The target was a phage tail assembly protein from Burkholderiaceae.

Target sequence: MDSNVDSNVASDATDRVDSVTIRLNYPATFDGVVRDTLTLRRPKVRDMRAAQKIAPGDEEGQELAIFAALAGVSPNDLEGMDLGDYHRVQDAYFRLTSAGKNQPENAQGAGKAAA

Starting nanobody, numbered sequentially along its chain: EVQLVESGGGLVQPGGSLRLSCAASGFTISFRIMSWVRQAPGKGLEWIGRIFSSGTIEYNPSLQSLVTISRDNSKNTLYLQMNSLRAEDTATYYCARIELLGGIPMDYWGQGTTVTVSS

Predicted complex (target, then binder):
Amino acid sequence: MDSNVDSNVASDATDRVDSVTIRLNYPATFDGVVRDTLTLRRPKVRDMRAAQKIAPGDEEGQELAIFAALAGVSPNDLEGMDLGDYHRVQDAYFRLTSAGKNQPENAQGAGKAAA
Amino acid sequence: EVQLVESGGGLVQPGGSLRLSCAASGFTISFRIMSWVRQAPGKGLEWIGRIFSSGTIEYNPSLQSLVTISRDNSKNTLYLQMNSLRAEDTATYYCARIELLGGIPMDYWGQGTTVTVSS
């Protein structure tokens, strides 16, 4: 059996589209409180526009801003997370916003801007 | 400046195997979601799979038994291993970077590497 079906997808919190909860392997402090989960709500157009205003031309800064807004935490506290856990937040955001699409039809942006 | 350079394409016989490489520069590949796509002559783009920042891999279900995606973070390089190749796998193969924030899947593409499966 091909084992590349992600067991996390089969057992995790994909039962609702309104939000996603990420269990942290390394609990972190948010607003003075140690947490072992983060929950991201679905982003709205205004969330994207706000992130672009906060960090114009800065993709990493925009990312921190939007994740902080969706999780209800400060960007500074997100920077204190374990790096592997942060990558799992990135994964969750992609799934939340892209509806798990596996088709190239989801490719819109520049499409050919590499070097 | 972001660059993606695919390599490893060429002529291969049916039933053969081939490993493609995508050398990335201008960003750290493990901080991004990366994809492989292909385009057969006269056809549209076909998504092959993606590797997430966490290392989790998702495949096009129709191809997942034929391909393996991996990356070597120390070389900032993405790989596509293809096995049991058939004439229908003849295509130009591209690696691409996913833009995370807007849900736009791909913002940078390489120039592609061509694989021809022919006896």
């Amino acid at each position: 059996m091909d084992s590349n079906v992600d067991s996390n997808v089969a057992s995790d919190a994909t039962d609702r589209v309104d939000s996603v909860t990420i269990r942290l392997n390394y609990p972190a402090t948010f607003d003075g409180v140690v947490r072992d989960t983060l929950t991201l709500r679905r982003p709205k157009v205004r969330d994207m526009r706000a992130a672009q205003k906060i960090a114009p031309g800065d993709e990493e800064g925009q990312e921190l801003a939007i994740f902080a807004a969706l999780a209800g935490v400060s960007p500074n506290d997100l920077e204190g997370m374990d790096l592997g856990d942060y990558h799992r937040v990135q994964d969750a955001y992609f799934r939340l916003t892209s509806a798990g699409k596996n088709q190239p039809e989801n490719a819109q942006g520049a499409g050919k801007a590499a070097a | 400046e972001v660059q993606l350079v695919e390599s490893g394409g060429g002529l291969v016989q049916p039933g053969g195997s081939l490993r493609l490489s995508c050398a990335a520069s201008g960003f750290t590949i493990s901080f991004r979601i990366m994809s492989w796509v292909r385009q057969a002559p006269g056809k549209g783009l076909e998504w092959i799979g993606r590797i997430f920042s966490s290392g989790t891999i998702e495949y096009n279900p129709s191809l997942q038994s034929l391909v393996t995606i991996s990356r070597d973070n120390s070389k900032n390089t993405l790989y596509l291993q293809m096995n049991s190749l058939r004439a229908e796998d003849t295509a130009t193969y591209y690696c691409a970077r996913i833009e995370l924030l807007g849900g736009i899947p791909m913002d940078y593409w390489g120039q592609g590497t061509t694989v021809t499966v022919s006896s």

Every structure and binding outcome I'll describe was computed, and none was measured.

## Design 1

We begin in the binder's CDR2, with Ile57 to Asp and Glu58 to Leu. My summary for this pair: a large setback in predicted binding. Ile57 had made no consistent contact, but Glu58 had formed a salt bridge with target Arg95, which leucine cannot do. The variant could not be placed reliably, perhaps partly for that reason, and the start remained the current lead.

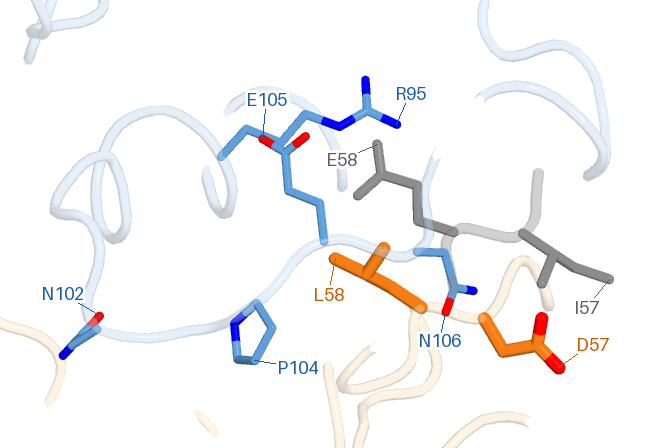
Ile57 to Asp and Glu58 to Leu near target Arg95 and Asn102, with old side chains gray, new ones orange and target residues blue. Here and below, any dashes link polar atoms that lie close in one sampled model; the text follows the consensus of the predictions, so the two can differ.

## Design 2

Next came Phe31 to Ser, in CDR1. If I had to sum up the prediction in a word, it'd be worse. The ring had rested against target Leu83 and His87, a surface that small, polar serine probably could not cover. No convincing bound arrangement emerged.

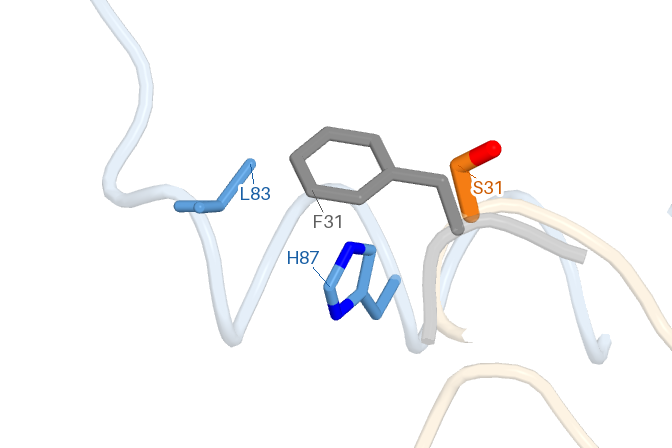
Phe31 to Ser, beside target Leu83 and His87.

## Design 3

Given Glu58 to Asp in CDR2 and Glu99 to Arg in CDR3, the model expected improved binding. The shorter Asp58 kept the salt bridge to target Arg95. Arg99 grazed target Glu59, whereas Glu99 had lacked a regular partner. A positive charge near that acid plausibly helped, though the substitutions were not separated. Both were carried into the current lead.

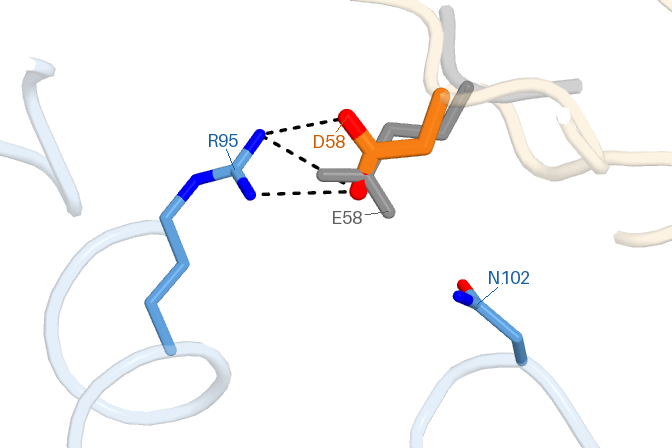
Glu58 to Asp, with target Arg95 and Asn102.

## Design 4

What Leu100 to Ile and Leu101 to Asn did to predicted binding, relative to the current lead, was reduce it. In CDR3, Leu100 had lain against target Glu63, Gln90, Tyr93 and Phe94, while isoleucine kept only Glu63. Position 101 traded packing against target Met48, Gln62, Glu63 and Tyr93 for a hydrogen bond to Gln62, apparently poor compensation.

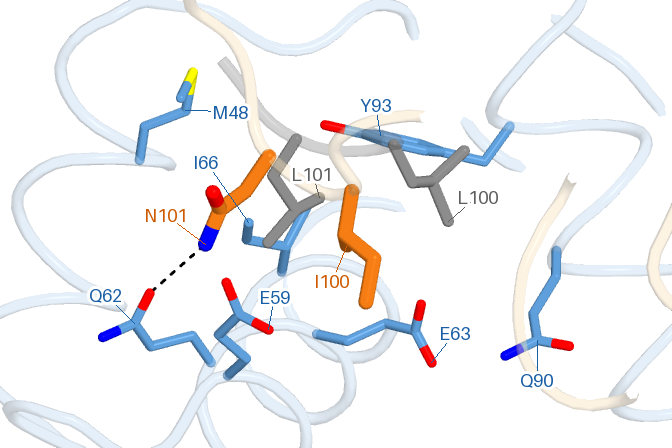
Leu100 to Ile and Leu101 to Asn, among target Met48, Gln62, Glu63 and Tyr93.

## Design 5

My summary for Asp107 to Arg, in CDR3: a predicted setback. You might have expected otherwise, since the aspartate sat near the similarly charged target Glu59. But arginine found no lasting partner, and the binder moved. Its Arg32 gained a salt bridge to target Glu63, while Arg50 and Trp109 lost contacts with target Lys101 and Ala107, respectively. That exchange offered no clear explanation.

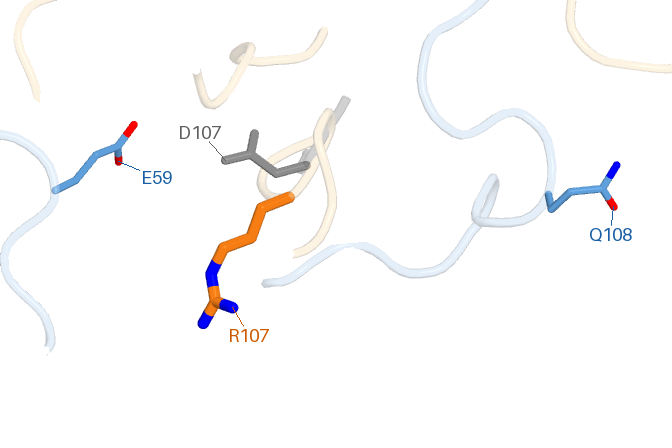
Asp107 to Arg, with target Glu59 and Gln108.

## Design 6

If I had to sum up Ser53 to Lys with Asp58 to Gln, the prediction would be much worse. These CDR2 positions had supplied packing against target His87 and the salt bridge to target Arg95. No dependable complex was obtained, so I can only suspect the lost acid, or a long cation crowding the helix.

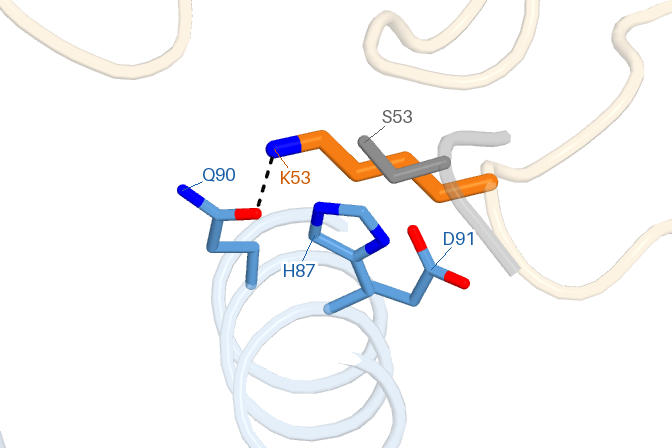
Ser53 to Lys, near target His87, Gln90 and Asp91.

## Design 7

Given Phe31 to Leu in CDR1 and Ser54 to Asn in CDR2, the model expected diminished binding. The substitutions removed the ring against target Leu83 and His87 and the serine that hydrogen-bonded to target Asp91. Either could have mattered, and the variant's placement was too uncertain to say more.

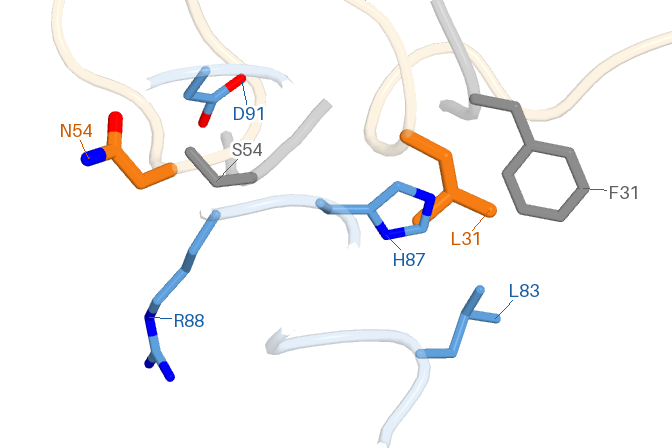
Phe31 to Leu and Ser54 to Asn, with target Leu83, His87 and Asp91.

## Design 8

What Arg50 to Asp and Phe52 to Lys, both in CDR2, did to predicted binding was reduce it sharply. Arg50 had leaned on target Phe94 and hydrogen-bonded to the backbone of target Lys101, while Phe52 had covered target Asp91, Phe94 and Arg95. No trustworthy binding mode remained, probably because the packing around Phe94 was disrupted.

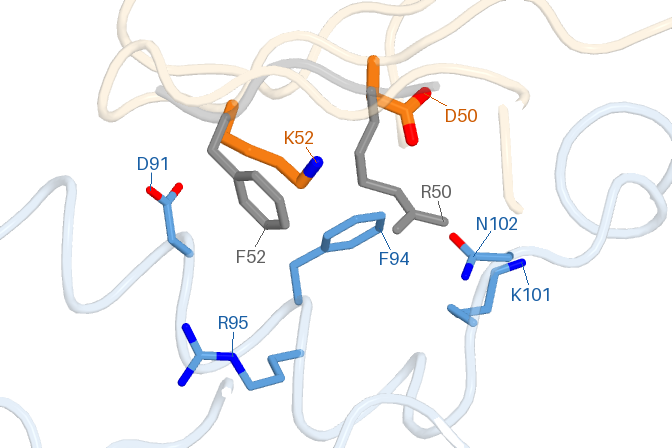
Arg50 to Asp and Phe52 to Lys, around target Phe94, Arg95 and Lys101.

## Design 9

My summary for Ile104 to Gly, in CDR3: a predicted improvement. Isoleucine had made no persistent contact, glycine only brushed target Phe94, and binder Arg50 lost its hydrogen bond to target Lys101. The contacts did not explain the gain, though glycine may have let the loop settle more comfortably. This became the current lead.

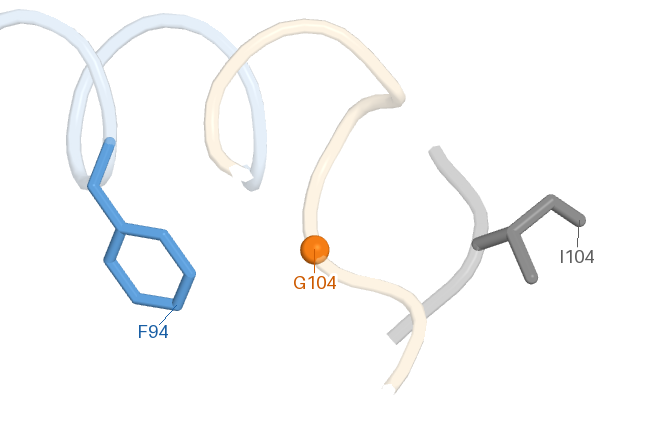
Ile104 to Gly near target Phe94, with the old binder overlaid on the new pose.

## Design 10

In a word, the prediction for Ile33 to Leu in CDR1 with Thr56 to Phe in CDR2 was worse. Leu33 still met target Phe94, while Phe56, like threonine, only skimmed target Arg95. The binder shifted, gaining backbone hydrogen bonds to target Asp91, but its Asp58 lost the Arg95 salt bridge and its Ile98 left Phe94. Those losses may have dominated.

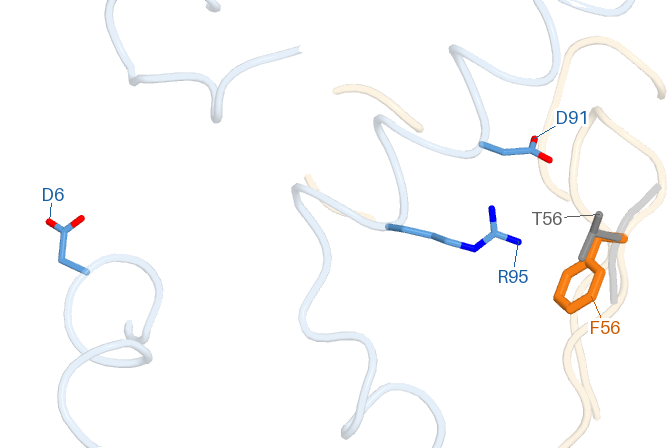
Thr56 to Phe, beside target Asp91 and Arg95.

## Design 11

Given Arg50 to Trp in CDR2, the model expected weaker binding. Tryptophan preserved the packing against target Phe94 and added a hydrogen bond to the backbone of target Gly100. However, the binder repositioned, possibly to accommodate the rigid ring, and its framework Trp47 came away from target Pro104.

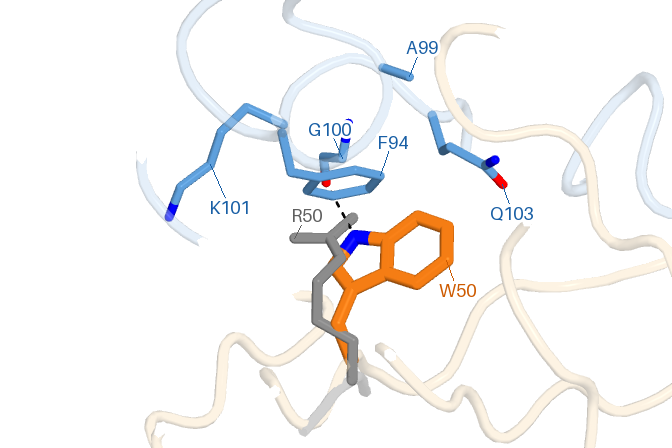
Arg50 to Trp, with target Phe94, Gly100 and Lys101.

## Design 12

What Ser53 to Gly in CDR2 and Tyr108 to Leu in CDR3 did to predicted binding was essentially nothing. Glycine gave up a hydrogen bond to target Gln90 and most contact with target His87, while position 108 stayed unengaged. Binder Leu100 picked up target Phe67, perhaps offsetting the loss. The current lead stood.

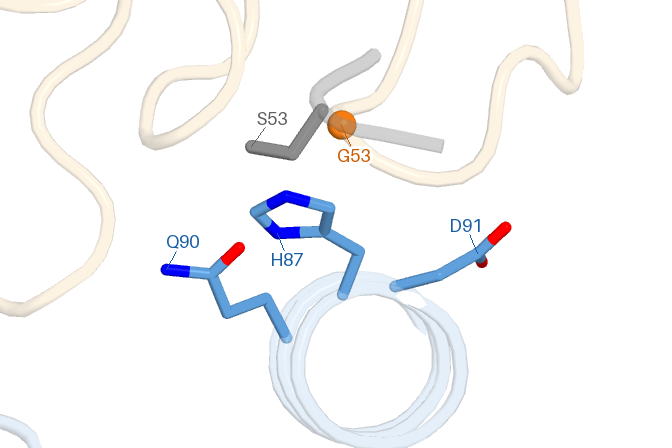
Ser53 to Gly, near target His87 and Gln90.

## Design 13

My summary for Phe52 to Thr with Thr56 to Ala, both in CDR2: a computed setback. Position 56 remained peripheral. Position 52 exchanged its packing across target Asp91, Phe94 and Arg95 for a hydrogen bond to Asp91, and as the binder moved, its Ile98 also left Phe94. Added polar contacts seemingly could not replace that nonpolar cover.

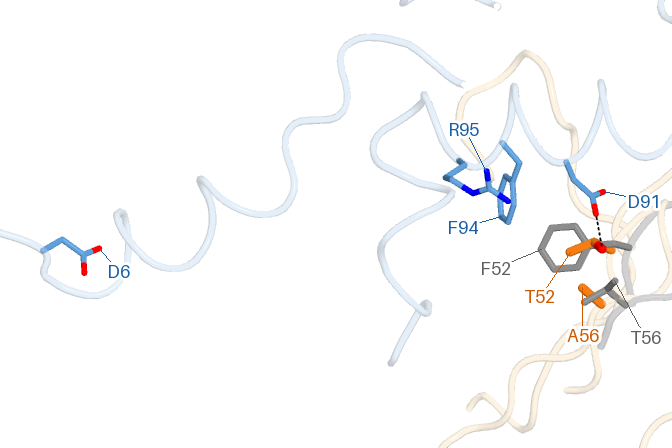
Phe52 to Thr and Thr56 to Ala, with target Asp91, Phe94 and Arg95.

## Design 14

My one word for the prediction on Ile33 to Ala in CDR1 with Ser53 to Pro in CDR2 would be worse. Alanine still reached target Phe94. Proline nestled against target His87, Gln90 and Phe94 but lacked serine's hydrogen bond. The accompanying shift separated binder Arg50, Leu100 and Leu101 from target Phe94, Gln90 and Glu63, respectively, which may have been the cost.

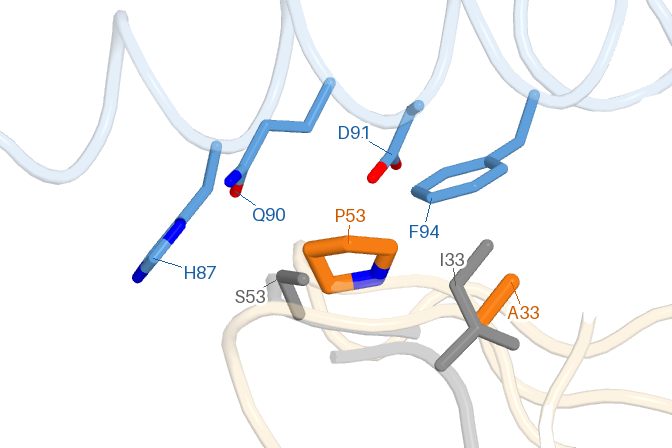
Ile33 to Ala and Ser53 to Pro, beside target His87, Gln90 and Phe94.

## Design 15

Given Leu101 to Tyr in CDR3, the model expected greatly diminished binding. Tyrosine retained target Met48, Gln62 and Tyr93, lost Glu63, and hydrogen-bonded to Gln62. The larger disturbance was next door, where binder Leu100 lost target Gln90, Tyr93 and Phe94. The bigger ring probably pushed the loop out of position.

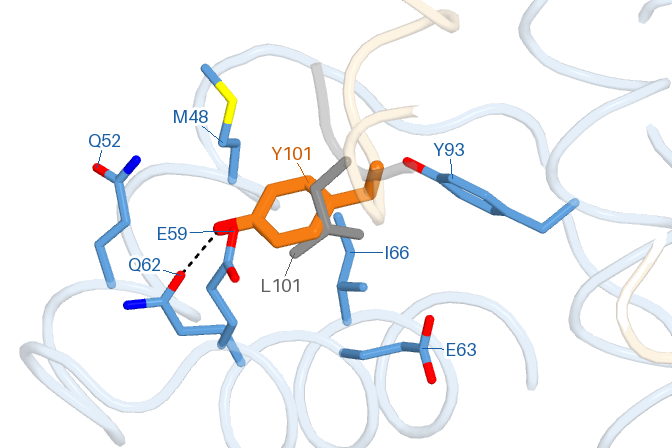
Leu101 to Tyr, among target Met48, Gln62, Glu63 and Tyr93.

## Design 16

What Ser54 to Tyr in CDR2 and Leu101 to Arg in CDR3 did to predicted binding was cut it severely. The variant had no credible placement. Serine had hydrogen-bonded to target Asp91, and leucine had fitted against target Met48 and Tyr93, so added bulk at either site, or charge in leucine's place, could have been responsible.

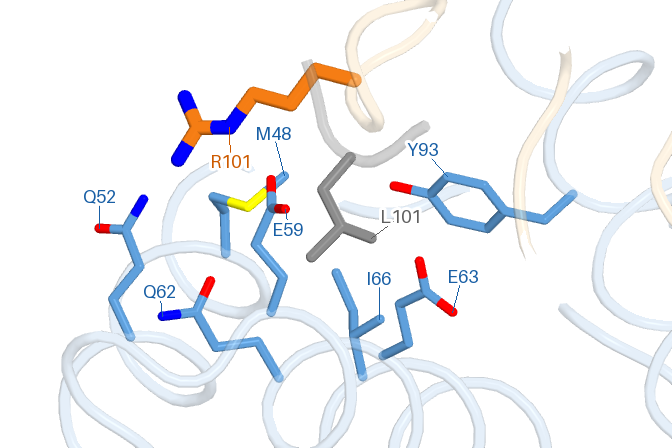
Leu101 to Arg, overlaid on the earlier design's pose, near target Met48, Glu63 and Tyr93.

## Design 17

My summary for Phe52 to Ile with Thr56 to His, both in CDR2: a major predicted setback. Isoleucine kept target Asp91 and Phe94 but lost Arg95, which histidine now hydrogen-bonded. Binder Ile98 also lost target Phe94. Thinner packing may have hurt, but with gains elsewhere, the contacts did not account for so large a drop.

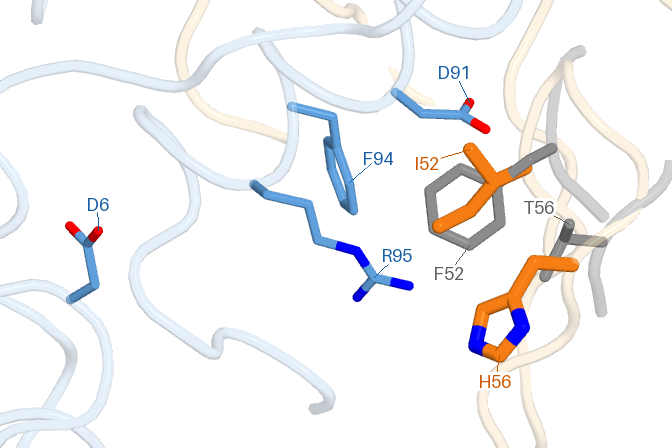
Phe52 to Ile and Thr56 to His, with target Asp91, Phe94 and Arg95.

## Design 18

If I had to sum up the prediction for Ser53 to Tyr in CDR2 with Tyr108 to Arg in CDR3, it'd be better. Tyr53 kept target His87 and replaced the hydrogen bond to target Gln90 with packing, while its backbone and Ser54's hydrogen-bonded to target Asp91. Binder Arg99 and Leu100 settled against target Glu59 and Phe67, respectively. Position 108 still had no stable contact, making tyrosine the likelier contributor, though neither substitution was tested alone. Both were kept.

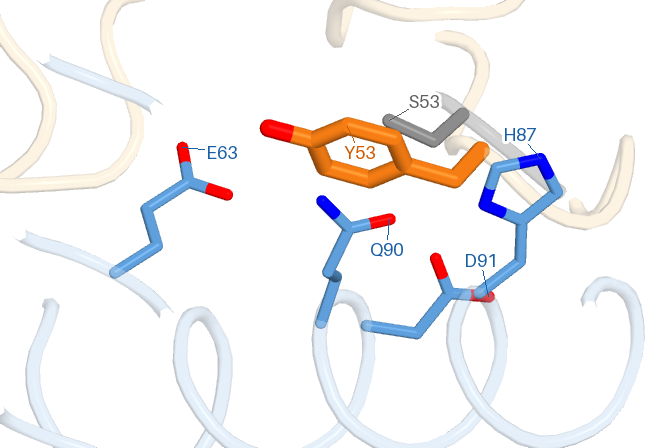
Ser53 to Tyr, beside target His87, Gln90 and Asp91.

## What the predictions favored

Design 18 was the best overall, carrying Ser53 to Tyr, Glu58 to Asp, Glu99 to Arg, Ile104 to Gly and Tyr108 to Arg. Its predicted binding was far better than the start's, with moderate confidence in the interface.

Its sequence: EVQLVESGGGLVQPGGSLRLSCAASGFTISFRIMSWVRQAPGKGLEWIGRIFYSGTIDYNPSLQSLVTISRDNSKNTLYLQMNSLRAEDTATYYCARIRLLGGGPMDRWGQGTTVTVSS

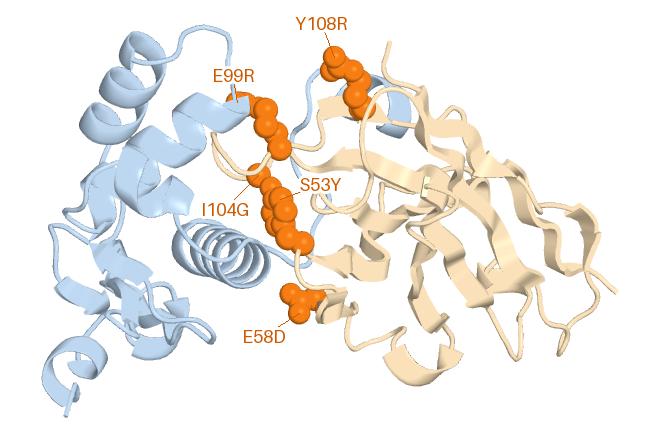
The whole complex, with the target pale blue, the binder pale orange and side chains differing from the start as orange spheres.

So what did this target want? The predictions favored nonpolar cover around its helical Tyr93 and Phe94, supplied by binder Ile33, Phe52, Ile98, Leu100 and Leu101, together with Arg50's long side chain. They favored aromatics at binder positions 31 and 53 against target His87, while framework Leu45 and Trp47 rested on the target's Pro104 loop.

Around that core, the preferred design placed a small hydrogen-bonding serine at 54 for target Asp91, an acid at 58 for target Arg95 and an arginine at 99 for target Glu59, with glycine at binder position 104.

As for what to avoid, designs fared worse in the predictions when they removed the rings at binder positions 31 or 52, gave up the acid at 58, replaced Arg50, reversed the charge at 107, or put something polar or larger at 101. New hydrogen bonds seldom appeared to repay lost packing.